Side-chain replacements in a nanobody against a putative Se/S carrier protein-like target

The target is a putative Se/S carrier protein-like domain-containing protein from Halanaerobiales.

Target sequence: MFEEEYKLIVFDSTHHSLTAEDILKDAGYKIMMVPVLPEISADCGIAIKLEKQVKTTKLLGKLNKKGIELAGLYQVLVEKKEKKIKRLD

Starting nanobody, numbered sequentially along the chain: QLQLVESGGGLVQAGGSMRLSCAASRNIINNIMGWHRQAPGKQRELVAKIFESRARYADSVKGRFTISRDNTKNTVYLQMNSLKVEDTAVYYCAARVLGTPDYYWGQGTQVTVSS

Backbone model:
């Protein structure tokens, strides 16, 4: 049906994205730093990509404890080069 | 094929300063660039990283080290002030292209801080 499904965390600043990368890597999450999709309006050009099965409640709690607030959390579905984007938070 | 070449390492007295350079073989504007170090018998650790004009530092170097970049020269710098013997390590330049999982690494440059 869809070729790829993943989650994106979008931040309000580059500093928060770089800090979140460290926090999540230290916590053992598999993440990838990616450009924010052009369909998403954001002030920061970097987002964090997560696999679809990653549960985000605990992850977001870790970021919040460190003072990191998201600009948004998104689900991305890719099929035949088309993307369907749904905000999750 | 991003190639990274570090320079500027050497011997310095504690309390001294040193500046490392990292020349990239192509533009680095969309890369997260960084410096990592590895002391003998220890694992490689992040020292500093930068994207655009925003940087993040390891706690052990905050206030002493400054990472910067010059995109027109495809070069990243690490200014190291108030050096300590504990800063002795091989320093590696690192690059990550957004959307890929892999790091590109330089060969490393030795920094030795003597008391």

All structures and binding effects described here are computed predictions rather than measurements.

The first step applies F51L+G99W to the starting nanobody, the initial reference. F51 in CDR2 rests against target T14, L18 and I46, while G99 in CDR3 shares a backbone hydrogen bond with target M33. The variant ranks far lower. No reliable binding pose emerges, and this pair alone cannot show which replacement is responsible.

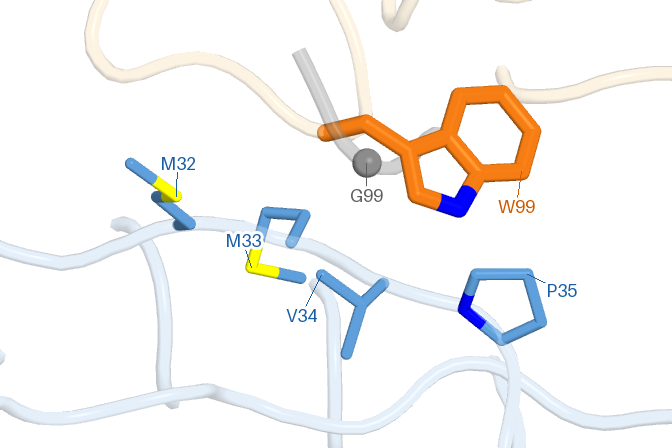
G99W beside target M32, M33, V34 and P35, with the old side chain in gray, the new one in orange and target residues in blue. These views use one predicted model apiece and draw its polar contacts as dashes; the text counts only contacts that most of the models share.

G99Q changes only the glycine that pairs with the target strand at M33. The predicted effect is strongly negative, and the nanobody's placement becomes uncertain. Glutamine has the same backbone groups, so the pairing probably depends on the close approach or backbone conformation that glycine allows.

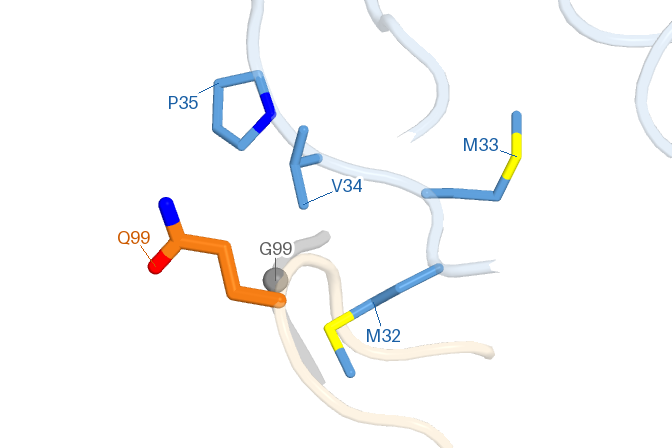
G99Q beside target M32, M33, V34 and P35.

E52R reverses the charge of a CDR2 residue that only grazes target T14. The ranking is essentially unchanged, and the reference stays. The arginine brushes target C44, and nanobody I32 gains contact with target I46. Position 52 seems too peripheral for its charge to matter.

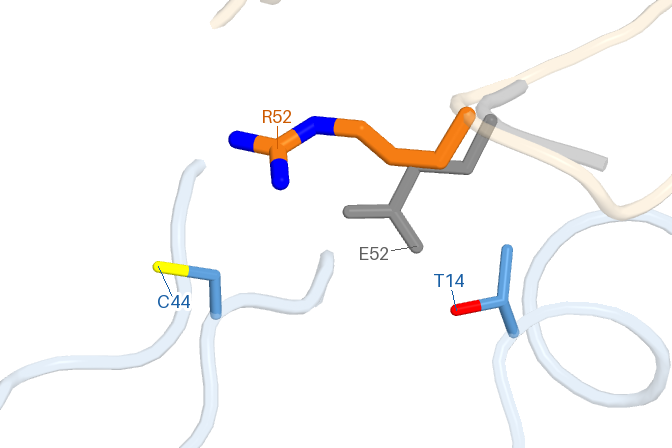
E52R with target T14 and C44.

L98Q replaces a CDR3 leucine nestled among target M33, V34, P35 and I46. This design ranks far below the reference and has no dependable pose. The surrounding side chains are all nonpolar, so a buried amide would probably give up its hydrogen bonds to water with little in return.

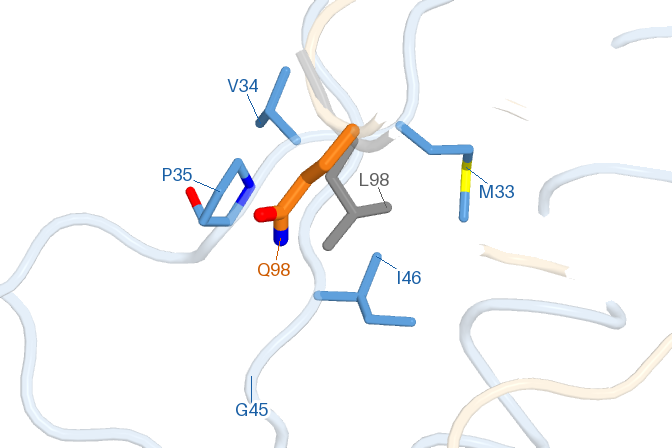
L98Q, overlaid on the earlier pose, among target M33, V34, P35, G45 and I46.

K49M+R56H alters two basic CDR2 residues facing a target helix. K49 lies against target L18, hydrogen-bonds to its backbone and forms salt bridges with E21 and D22; R56 hydrogen-bonds to target T19 and also pairs with D22. A large negative effect is predicted, with no well-defined complex. Loss of charge pairing with the acidic helix is a plausible cause, though the two contributions are not separated.

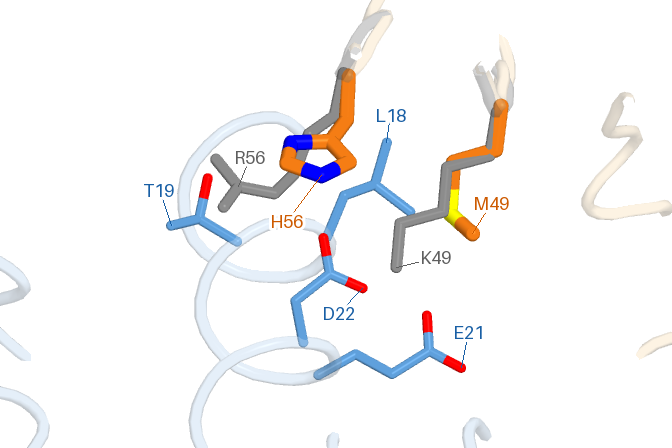
K49M+R56H, overlaid on the earlier pose, with target L18, T19, E21 and D22.

K49Y+F51H exchanges the lysine bridging target E21 and D22, along with the phenylalanine covering target T14, L18 and I46. The pair ranks far lower and cannot be placed reliably. Tyrosine cannot form the salt bridges and histidine is more polar than phenylalanine, so either could be at fault.

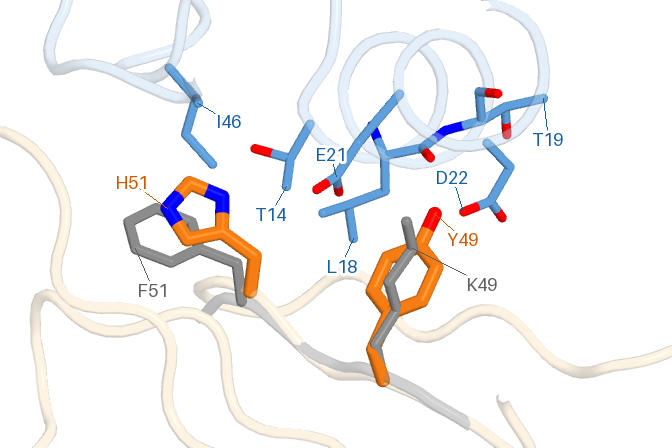
K49Y+F51H, overlaid on the earlier pose, with target T14, L18, T19, E21, D22 and I46.

In A55I+L98G, the CDR2 alanine has only marginal contact with target H15, whereas the leucine fills the patch at target M33, V34, P35 and I46. The predicted effect is sharply negative, leaving the binding mode unresolved. Removal of the leucine side chain is the likelier cause, given L98Q, but A55I may contribute.

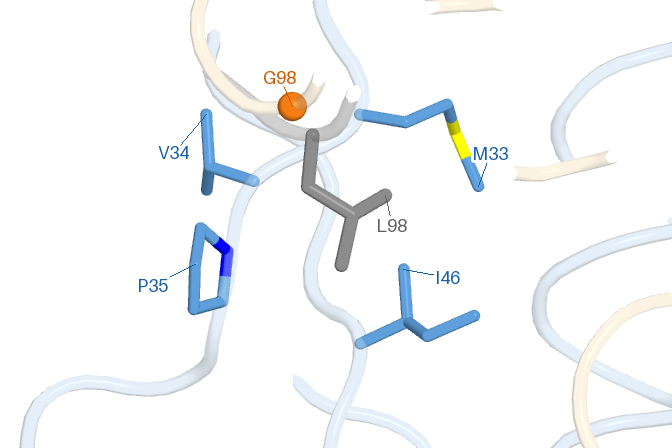
L98G, overlaid on the earlier pose, with target M33, V34, P35 and I46.

The next step makes F51L alone, at the contact with target T14, L18 and I46. It ranks far lower, again without a trustworthy pose. This replacement is therefore damaging even without G99W. Since leucine is also nonpolar, the site appears to need the size or flat face of the phenyl ring.

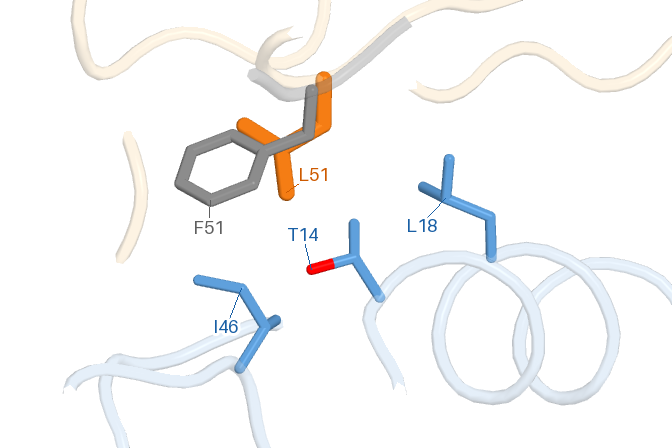
F51L with target T14, L18 and I46.

T100R+P101N changes two CDR3 neighbours of target M32, which the threonine skims and the proline leans on. The variant ranks about level with the reference and is not kept. R100 also skims M32, and N101 makes only faint contact with target I31 and M32. The proline's packing apparently adds little, unless the two replacements offset each other.

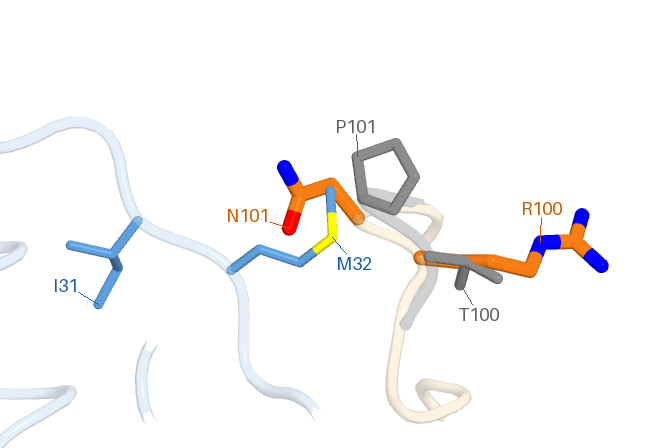
T100R+P101N with target I31 and M32.

E52D shortens the acidic side chain at the fringe of target T14. The predicted effect is neutral, and the reference stands. Aspartate has no persistent target contact, while nanobody I32 again reaches target I46. As with E52R, position 52 seems to contribute little.

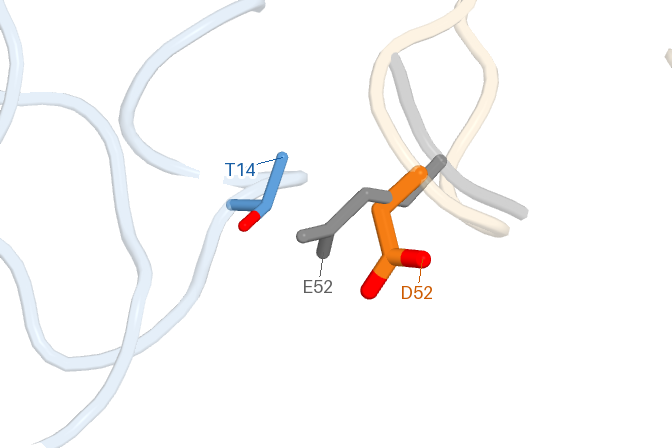
E52D near target T14.

T100H places a ring where threonine lightly touches target M32. The rank hardly moves, so threonine is retained. Histidine makes equally little contact, suggesting another peripheral position. Elsewhere, nanobody R96 gains packing against target M33 and nanobody Y103 a hydrogen bond to target E21, without evident benefit.

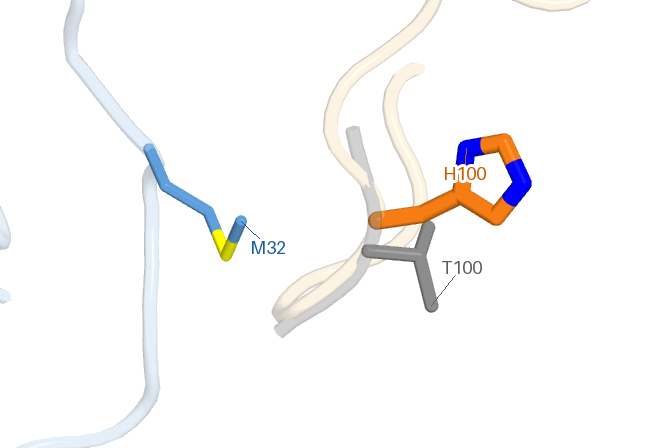
T100H near target M32.

R96I replaces a CDR3 arginine that forms a salt bridge with target E21 and lies near the positive charge of target K25. The design ranks higher and becomes the reference. I96 sits against target M33, and nanobody Y103 moves its hydrogen bond from K25 to E21. Similar contacts with M33 and E21 bring no gain in the preceding step, so relief of repulsion from K25 is the more likely explanation.

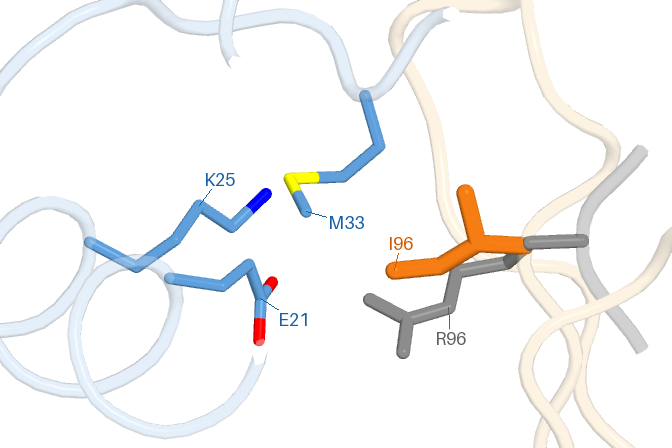
R96I with target E21, K25 and M33.

With I96 carried forward, L98I substitutes an isomer for the leucine contacting target M33, V34, P35 and I46. The predicted effect is negative. Isoleucine touches the same residues and nanobody I96 gains contact with target E21, but nanobody K49 loses its salt bridge to target D22. Branching nearer the backbone may shift how the nanobody sits, which suggests that shape matters here as well as hydrophobicity.

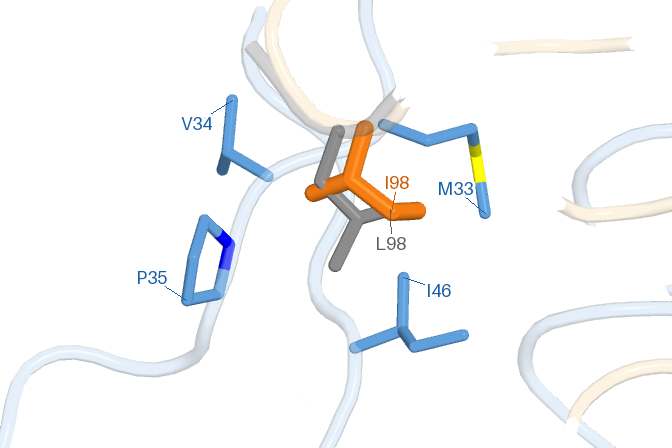
L98I among target M33, V34, P35 and I46.

A55V+Y103W enlarges both the alanine bordering target H15 and the CDR3 tyrosine hydrogen-bonded to target E21. The combination ranks lower. V55 makes a backbone hydrogen bond with H15, and W103 keeps a hydrogen bond to E21, so the contacts do not explain the decline.

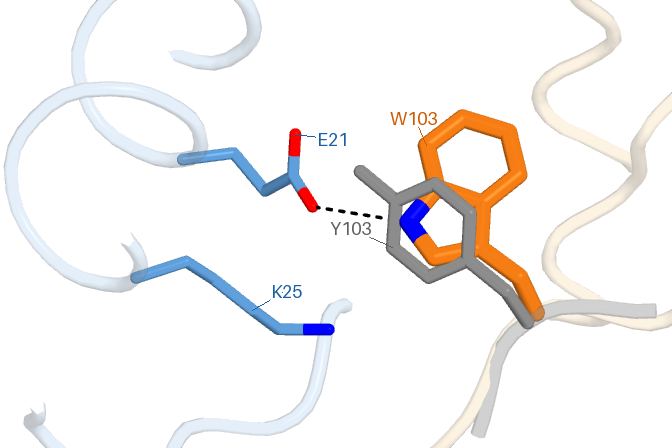
Y103W with target E21 and K25.

I96E+P101W changes the CDR3 residues resting on target M33 and M32, respectively. The predicted effect is large and positive, and both replacements enter the reference. E96 keeps the M33 contact and forms a salt bridge with target K25, although it lies near the like charge of target E21, to which nanobody Y103 no longer bonds. W101 spreads across target K30, I31 and M32. The broader packing and the attraction to K25 are both plausible sources of the gain, but neither replacement is tested alone.

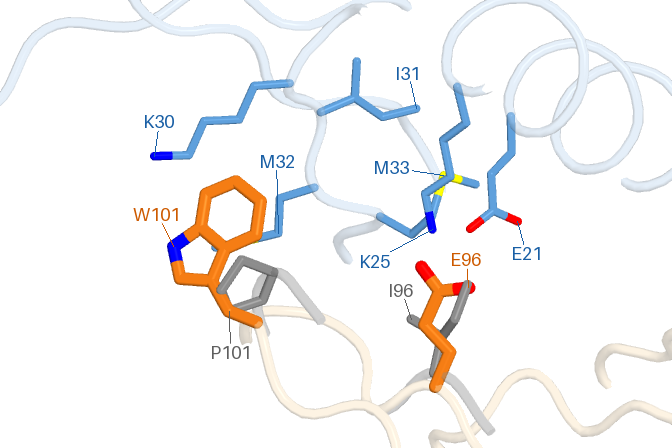
I96E+P101W with target E21, K25, K30, I31, M32 and M33.

R54V+R56T exchanges two CDR2 arginines. In the reference, R54 touches target T14, while R56 lies along target L18, T19 and D22, with a hydrogen bond to T19 and a salt bridge to D22. This variant ranks higher and is adopted. V54 contacts target T14 and H15, and T56 contacts H15 and L18. Compact side chains may fit this end of the helix better, with nanobody K49 still pairing with D22, though the credit cannot be divided. R56 is dispensable here, so the earlier fall with K49M+R56H probably reflects the loss of lysine or a poor fit of histidine.

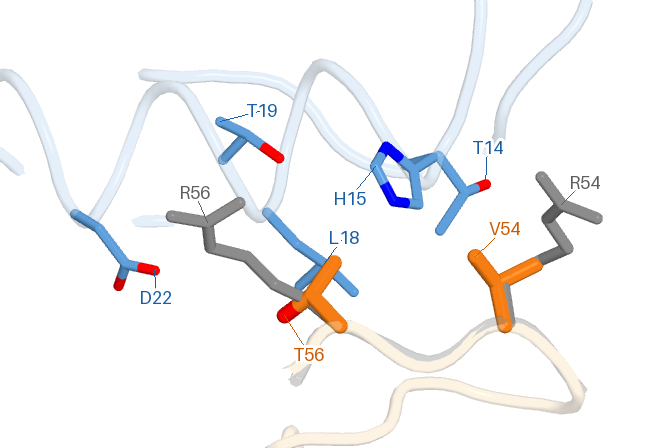
R54V+R56T with target T14, H15, L18, T19 and D22.

The best design overall carries R54V+R56T+R96E+P101W. It ranks far higher than the starting nanobody, and its interface is predicted with confidence.

Final sequence: QLQLVESGGGLVQAGGSMRLSCAASRNIINNIMGWHRQAPGKQRELVAKIFESVATYADSVKGRFTISRDNTKNTVYLQMNSLKVEDTAVYYCAAEVLGTWDYYWGQGTQVTVSS

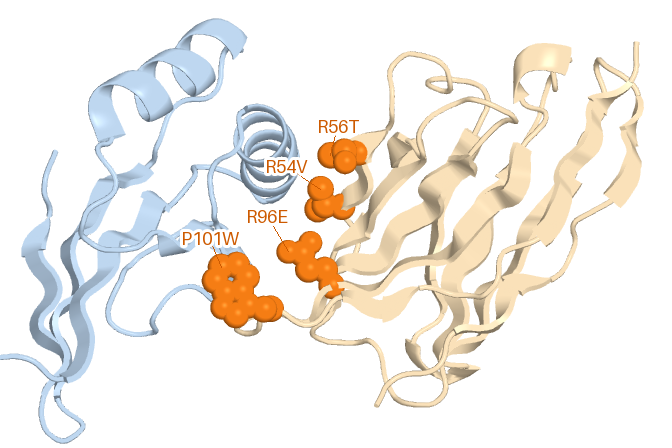
The final complex, with the target in pale blue, the nanobody in pale orange and side chains that differ from the start as orange spheres.

The predictions favor a binder that engages both the target helix and the neighbouring strand. On the helix side, they favor lysine at nanobody position 49 to pair with target E21 and D22, and phenylalanine at 51 over target T14, L18 and I46. Compact, uncharged residues at 54 and 56, tested only together, suit the surface around target H15. Nanobody I32, never varied, spans target L18 and M33.

On the strand side, the preferred residues are leucine at 98 for the nonpolar patch and glycine at 99 for backbone pairing with target M33. They are joined by glutamate at 96, facing target K25, in combination with tryptophan at 101, covering target K30 to M32. Positions 52 and 100 tolerate the replacements tried but offer no gain. The predictions argue against a positive charge at 96, a bulky residue at 99, leucine at 51, a polar, missing or differently branched side chain at 98, the A55V+Y103W pair, and combinations that give up K49.